# Designing a minibinder for a Nitrososphaerota PAS domain-containing protein

The target is a PAS domain-containing protein from Nitrososphaerota.

Target sequence: MSKQNFPVSGIACDLQGTITEFGKGAEELFGYTKEELIGKGNVGMFHIEENLQTLVPLLLKTASEKGEWEDIVELVRKDGSHFKGRLNVKPLMKDGQQIGFMGKTEFVENV

Starting binder: NEKLKELQKKYEKKVEKLFNKGIISEEEKDFLFYAVRFYKSINREINEKIFKKLLEFIYKRRLKKLLQ

Structure prediction before any mutation:
Amino acid sequence: MSKQNFPVSGIACDLQGTITEFGKGAEELFGYTKEELIGKGNVGMFHIEENLQTLVPLLLKTASEKGEWEDIVELVRKDGSHFKGRLNVKPLMKDGQQIGFMGKTEFVENV
Amino acid sequence: NEKLKELQKKYEKKVEKLFNKGIISEEEKDFLFYAVRFYKSINREINEKIFKKLLEFIYKRRLKKLLQ
């Protein structure tokens, strides 16, 4: 089995999860274009349903309170395929106020 | 949208009752409030099945902390 190497995915969103930035690495890793998603997509769309219901609110709260959250998580691409990625989430700050989140995803393996 | 607002209020009250009865800690209460509000923010209806999953999730994490 060949190991796929993807560039590190960079995504930003507002406090409600609406995507505001979607980097080239994210396009390659998740299979969406930024034009499809900026202002339209929500970062919850990349998570498996079980995690969206439980883990995702925890990781967002942790990132806001502790300044960072990181773990290996199962994620979903546009074509419906699943993979495990190392997800790092930090609060996105402007003028000392949190205005959203920024996330980076490093590909680990297909599921 | 009015339904999502009412569902959020319903489950926030349930969380408050669990805390007042001493069933959940303050940290667990704060998480559950966040999680209940998160559902409205992503335009999804919270229900009893989901709320049960949230309670099971915090219980599993509570046990994990104790066993470390």

All structures and binding outcomes here are computed predictions, not laboratory measurements.

## Y34→E/R61→V

Problem: Y34, on binder helix 2, rests against target P57, L60 and K61, while R61, on helix 3, touches target L58. Is the Y34→E/R61→V mutant predicted to bind worse than the starting design?

Solution: Yes, far worse, and its position on the target is uncertain. Putting a charge beside nonpolar residues probably hurts, although shortening R61 may also contribute.

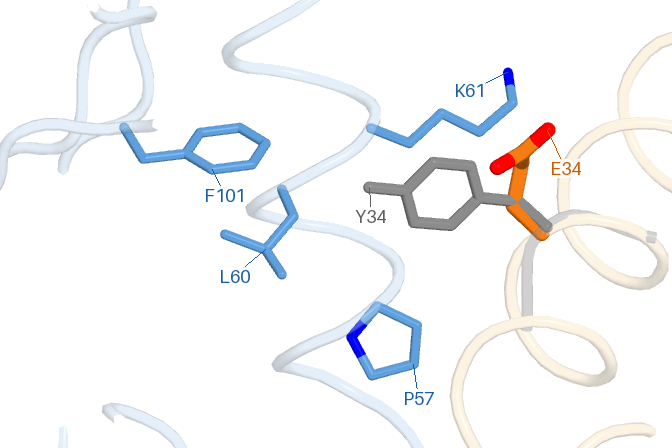
Y34→E overlaid on the earlier pose near target P57, L60 and K61, with the old side chain gray, the new one orange and target residues blue. The close-ups each come from a single predicted structure, whose polar contacts are dashed; the text goes by what most predictions agree on, which may be fewer bonds.

## I50→V/R61→E

Problem: On binder helix 3, I50 grazes target Q53 and R61 meets target L58. Should I50→V/R61→E be considered a downgrade?

Solution: Yes, a large predicted downgrade, with no reliable bound structure. Glutamate may cover the leucine less well than arginine's long stem, but this mutant cannot separate the two swaps.

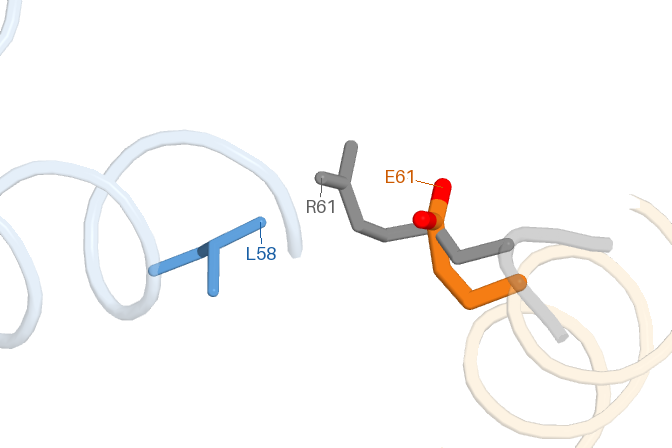
R61→E beside target L58.

## F57→Y

Problem: F57, on binder helix 3, nestles against target T54, L55 and L58. Is predicted binding impaired by F57→Y?

Solution: Yes, severely, and the new contacts cannot be trusted. Tyrosine adds only a hydroxyl, so this leucine-rich patch probably lacks either room or a hydrogen-bond partner for it.

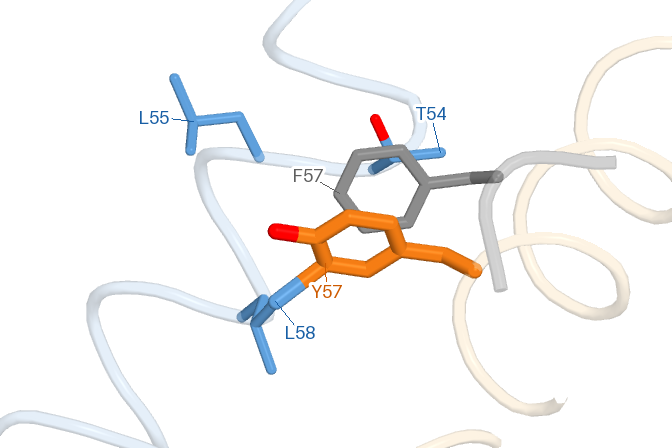
F57→Y with target T54, L55 and L58.

## Y34→W/S41→Y

Problem: On binder helix 2, Y34 covers target P57, L60 and K61, and S41 just reaches target Q16. Is Y34→W/S41→Y expected to bind worse than the starting design?

Solution: Yes, much worse, with no convincing placement. Both swaps add bulk, so either could crowd the helix away from the target.

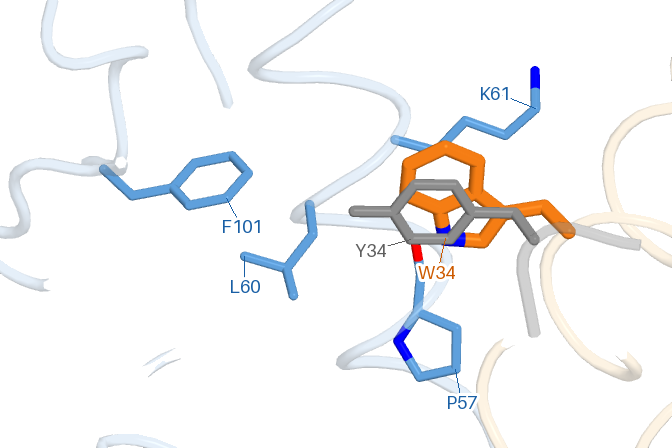
Y34→W near target P57, L60, K61 and F101.

## F31→K/I50→R

Problem: F31, on binder helix 2, lies against target P57, L58 and K61, while binder I50 skims target Q53. Does F31→K/I50→R count as a downgrade?

Solution: Yes, the prediction is a steep downgrade, and the interface is unresolved. Lysine gives up a nonpolar ring and may repel target K61, though the new arginine could share the blame.

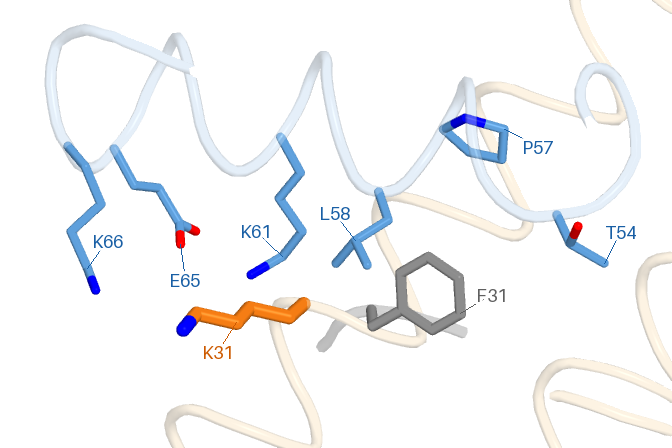
F31→K overlaid on the earlier pose near target P57, L58 and K61.

## F31→Q/A35→E

Problem: Binder F31 touches target P57, L58 and K61, and A35, a helical turn along, also meets that proline. Does F31→Q/A35→E impair modelled binding?

Solution: Yes, greatly, and no dependable complex emerges. Both replacements are polar, and a proline ring offers no hydrogen bonds to repay them for shedding water, which may explain the loss.

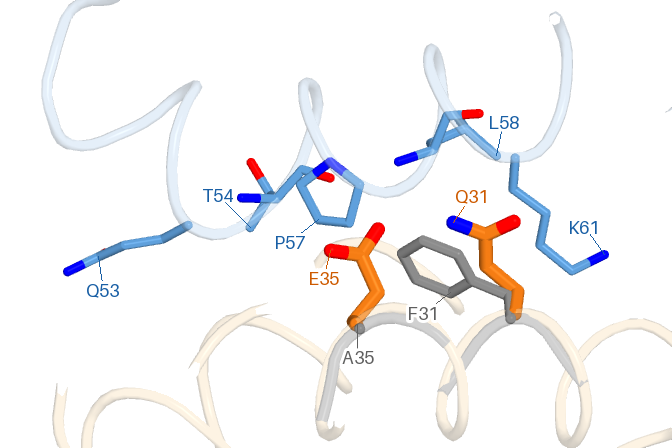
F31→Q/A35→E overlaid on the earlier pose near target P57, L58 and K61.

## Y34→D/A35→W

Problem: Binder Y34 and A35 both contact target P57, with the tyrosine extending to target L60 and K61. Is Y34→D/A35→W worse at binding?

Solution: Yes, it is predicted to be far worse, with no clear bound arrangement. Aspartate probably leaves nonpolar surface uncovered, while tryptophan may overfill alanine's space.

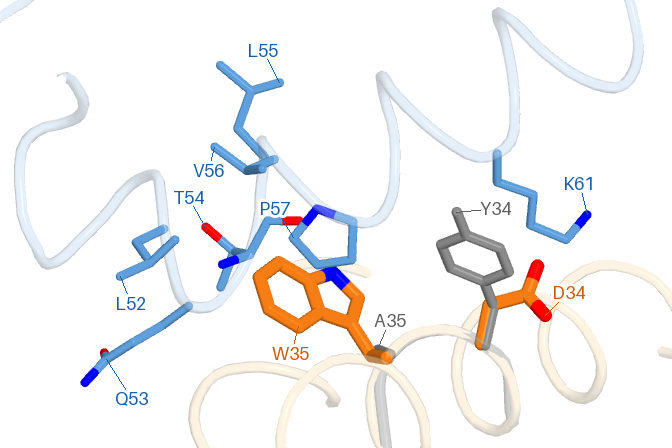
Y34→D/A35→W overlaid on the earlier pose near target V56, P57 and K61.

## Y34→Q/I42→L

Problem: On binder helix 2, Y34 meets target P57, L60 and K61, and I42 meets target L52. Is Y34→Q/I42→L a step down from the start, still the best design so far?

Solution: Yes, a big step down in the prediction, leaving the contacts in doubt. Losing the flat ring is the likelier cause, but leucine's different branching could matter too.

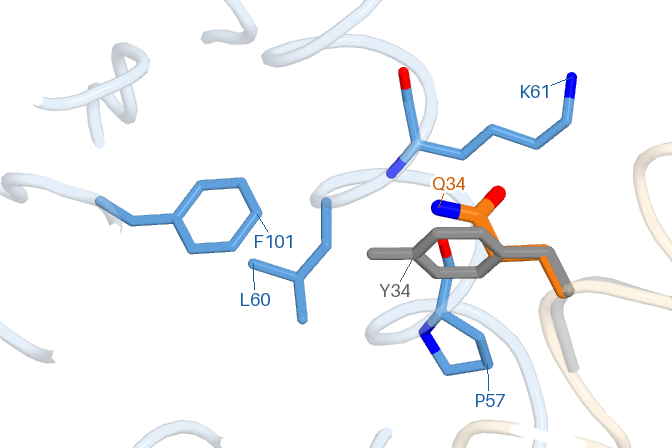
Y34→Q overlaid on the earlier pose near target P57, L60 and K61.

## Y39→L

Problem: Y39, on binder helix 2, leans on target Q53 and hydrogen-bonds to its backbone. Is predicted binding impaired by Y39→L?

Solution: Not at all; it is greatly enhanced, and the swap is carried forward. L39 keeps contact with target Q53 without the hydrogen bond. Binder K53 also loses its hydrogen bond to that glutamine, while binder I50 settles against it. The smaller leucine may allow a closer fit that outweighs both bonds, whose net value can be modest when water competes for them.

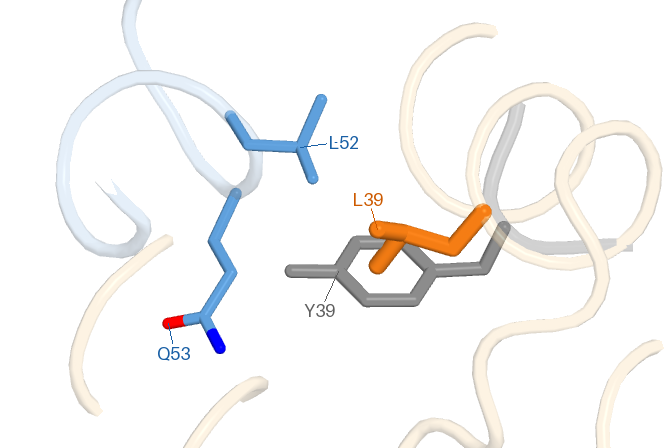
Y39→L beside target L52 and Q53.

## D30→P/F38→H

Problem: On binder helix 2, D30 brushes target K61, and F38 sits among target L52, V56, P57 and L60. Does D30→P/F38→H bind worse than the best design so far?

Solution: Yes, computed binding is far worse, with no trustworthy placement. Proline may disturb the helix, and the more polar histidine may suit this greasy patch poorly.

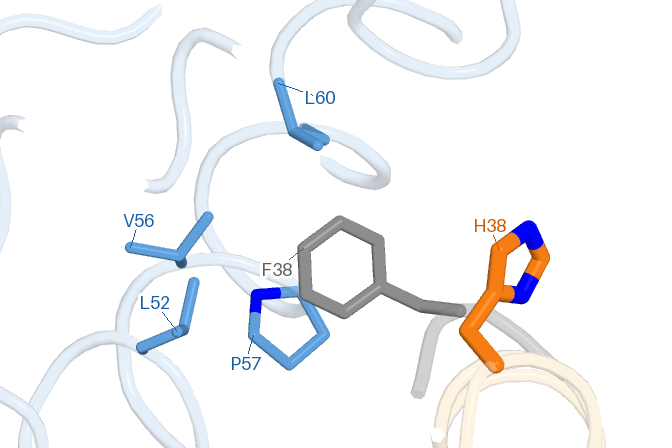
F38→H overlaid on the earlier pose near target L52, V56, P57 and L60.

## F38→Y

Problem: Binder F38 presses against target L52, V56, P57 and L60. Should F38→Y alone be considered a downgrade?

Solution: Yes, a major predicted downgrade, and the bound geometry is uncertain. The hydroxyl may be hard to accommodate in this particular design, but there are no reliable contacts to show why.

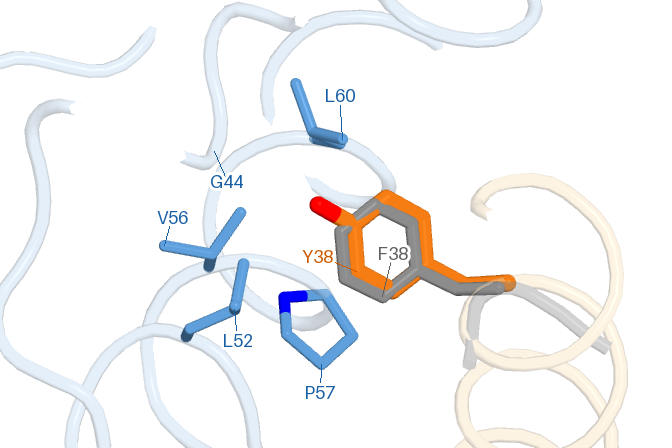
F38→Y with target L52, V56, P57 and L60.

## R44→H/Y59→Q

Problem: R44, in a binder loop, forms a salt bridge with target E49, while Y59, on binder helix 3, has no lasting contact with the target. Does R44→H/Y59→Q impair binding?

Solution: No, predicted binding is enhanced, and both swaps join Y39→L in the best design so far. H44 hydrogen-bonds to target E49 and rests against target Q53. A compact ring that supplies both polar and surface contact may suit this spot, although an indirect benefit from Q59 is also possible.

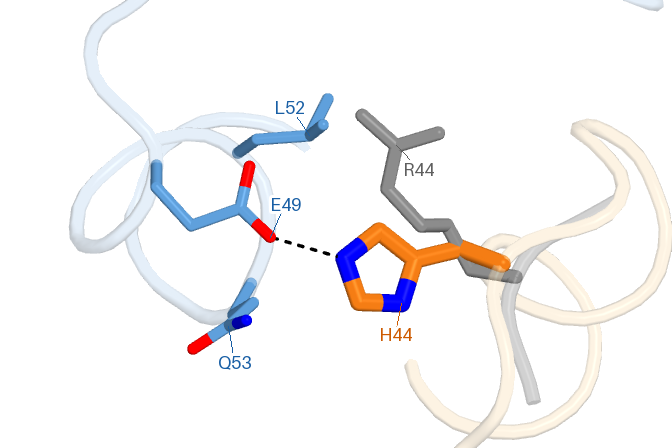
R44→H with target E49, L52 and Q53.

## Y34→V

Problem: Binder Y34 spans target P57, L60 and K61. Is the Y34→V mutant predicted to bind worse than the best design so far?

Solution: Yes, far worse, and it cannot be placed with confidence. Being nonpolar is apparently not enough here: valine lacks the ring's reach and is also less comfortable in a helix.

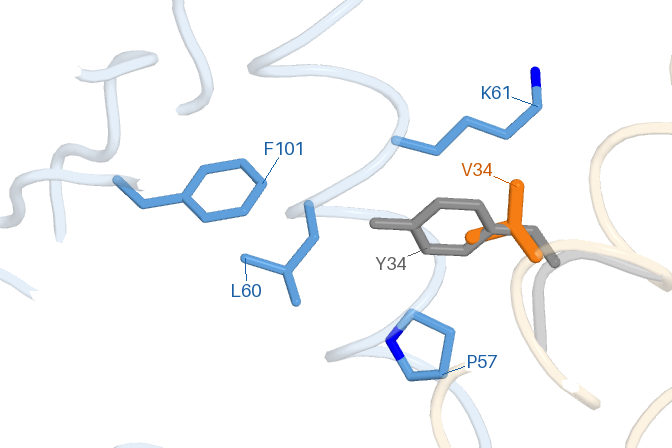
Y34→V near target P57, L60, K61 and F101.

## I50→V

Problem: Binder I50 now lies against target Q53. Is I50→V a downgrade?

Solution: No, the prediction is essentially a lateral move, and I50 stays. Valine keeps the contact, so the extra methyl seems dispensable. This points to R61→E as the trouble in I50→V/R61→E, though that mutant comes from the starting design.

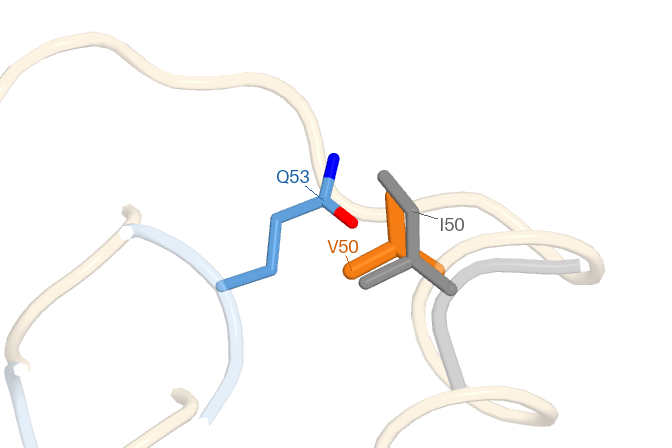
I50→V beside target Q53.

## F31→Y/A35→G

Problem: Binder F31 now touches target P57 and L58, and binder A35 touches the same proline. Is modelled binding impaired by F31→Y/A35→G?

Solution: Yes, heavily. Y31 meets target L58 and K61 and hydrogen-bonds to target T62, but leaves target P57, which G35 hardly reaches. Binder L54 loses target T54, while binder H44 gains target L52 and binder K53 forms a salt bridge with target E50. The additions apparently cannot repay uncovering the proline, and glycine may also loosen the helix.

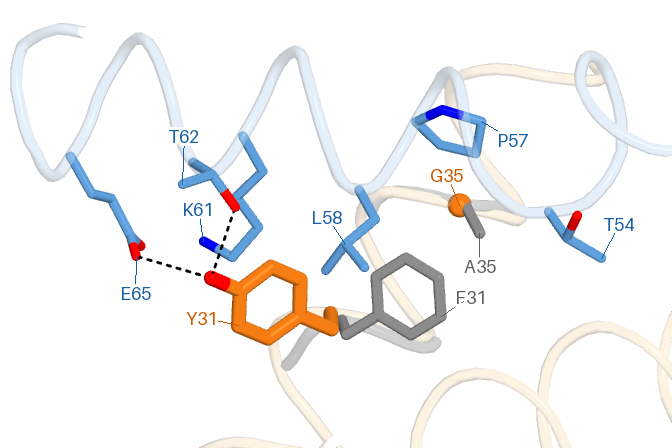
F31→Y/A35→G with target P57, L58, K61 and T62.

## F38→Y/L54→I

Problem: Binder F38 contacts target L52, V56, P57 and L60, and L54, on binder helix 3, contacts target T54. Is F38→Y/L54→I worse at binding than the best design so far?

Solution: No, it is predicted to be about equivalent, and neither swap is kept. Y38 retains phenylalanine's partners, while I54 only skims target Q53 and T54. Tyrosine's cost seems to depend on context: either L54→I or the inherited R44→H/Y59→Q may help accommodate it.

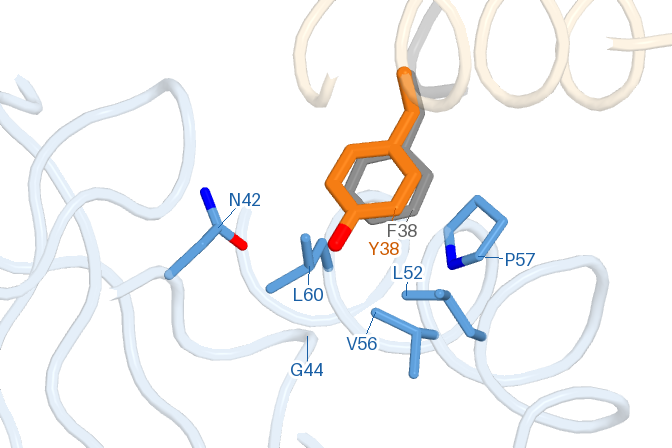
F38→Y near target N42, L52, V56, P57 and L60.

## K21→E/F38→Y

Problem: K21, on binder helix 1, makes no persistent target contact, and binder F38 covers target L52, V56, P57 and L60. Should K21→E/F38→Y count as a downgrade?

Solution: Yes, a predicted downgrade. Y38 keeps the same partners and binder H44 gains target L52, so the contacts do not explain it. The hydroxyl may carry a cost, or the charge reversal may act indirectly.

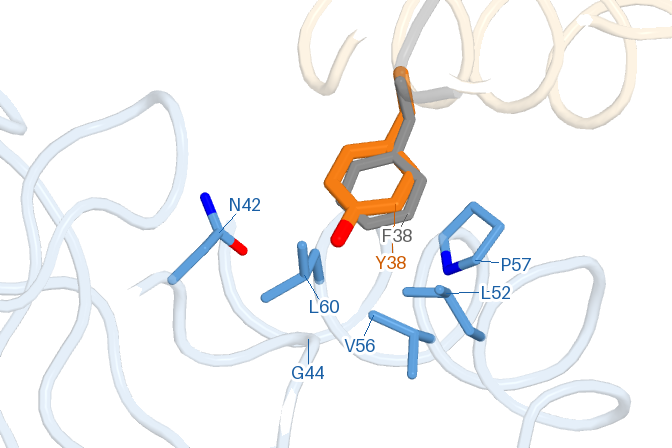
F38→Y among target L52, V56, P57 and L60.

## D30→R/I42→V

Problem: Binder D30 lightly touches target K61, and binder I42 rests on target L52. Does D30→R/I42→V impair computed binding?

Solution: Yes, sharply. R30 puts a positive charge near target K61, and V42 contacts target N42 in place of L52. Binder F31 regains target K61, but charge repulsion, the lost leucine contact or both probably outweigh that.

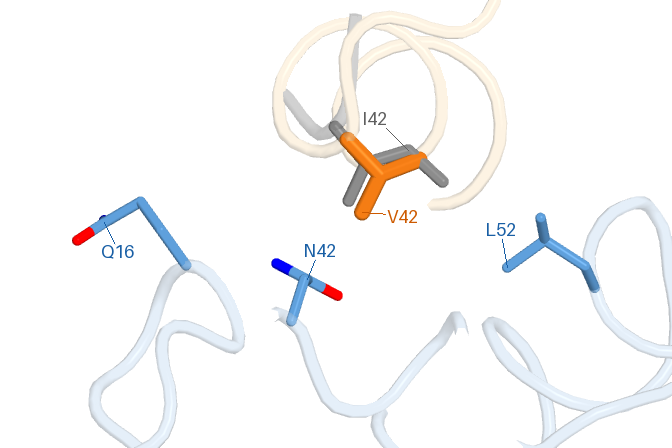
I42→V with target Q16, N42 and L52.

## Y34→H/F57→M

Problem: Binder Y34 meets target P57, L60 and K61, and binder F57 meets target T54, L55 and L58. Is Y34→H/F57→M expected to bind worse than the best design so far?

Solution: Yes, far worse, with no well-defined complex. A smaller polar ring and a flexible chain probably replace the broad aromatic faces poorly, though their separate effects are unknown.

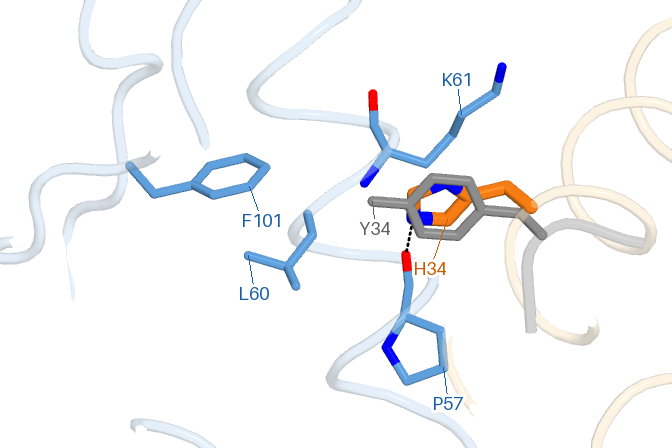
Y34→H near target P57, L60, K61 and F101.

## What this target wants from a binder

The best design overall carries Y39→L/R44→H/Y59→Q. It is predicted to bind far better than the start, with a confidently modelled interface.

Final binder: NEKLKELQKKYEKKVEKLFNKGIISEEEKDFLFYAVRFLKSINHEINEKIFKKLLEFIQKRRLKKLLQ

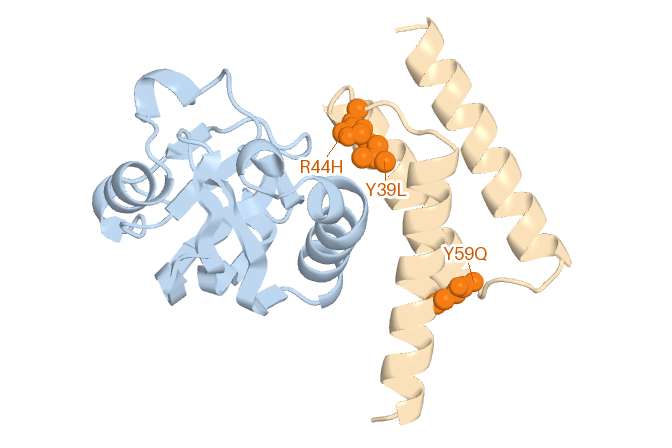
The final complex, with the target pale blue, the binder pale orange and the side chains from Y39→L/R44→H/Y59→Q as orange spheres.

The predictions favor nonpolar cover over the target's helical surface from L52 to K61. Binder F31, Y34 and F38 surround target P57 with aromatic rings, alongside the small A35. Binder I42 covers target L52, while L54, F57 and R61 on binder helix 3 together cover target T54, L55 and L58.

Near target Q53, they favor leucine over tyrosine at binder position 39, probably for overall fit, since L39 is not itself among the final contacts. Binder position 50 accepts isoleucine or valine. Histidine at binder position 44 provides a polar link to target E49, although its benefit appears only together with Y59→Q.

The predictions argue most directly against valine at binder position 34 and tyrosine at 57, and every mutant that replaces Y34 fares badly. Phenylalanine is safer than tyrosine at binder position 38. Less certainly, the paired swaps warn against polar groups, glycine or excess bulk beside target P57, and against positive charge near target K61.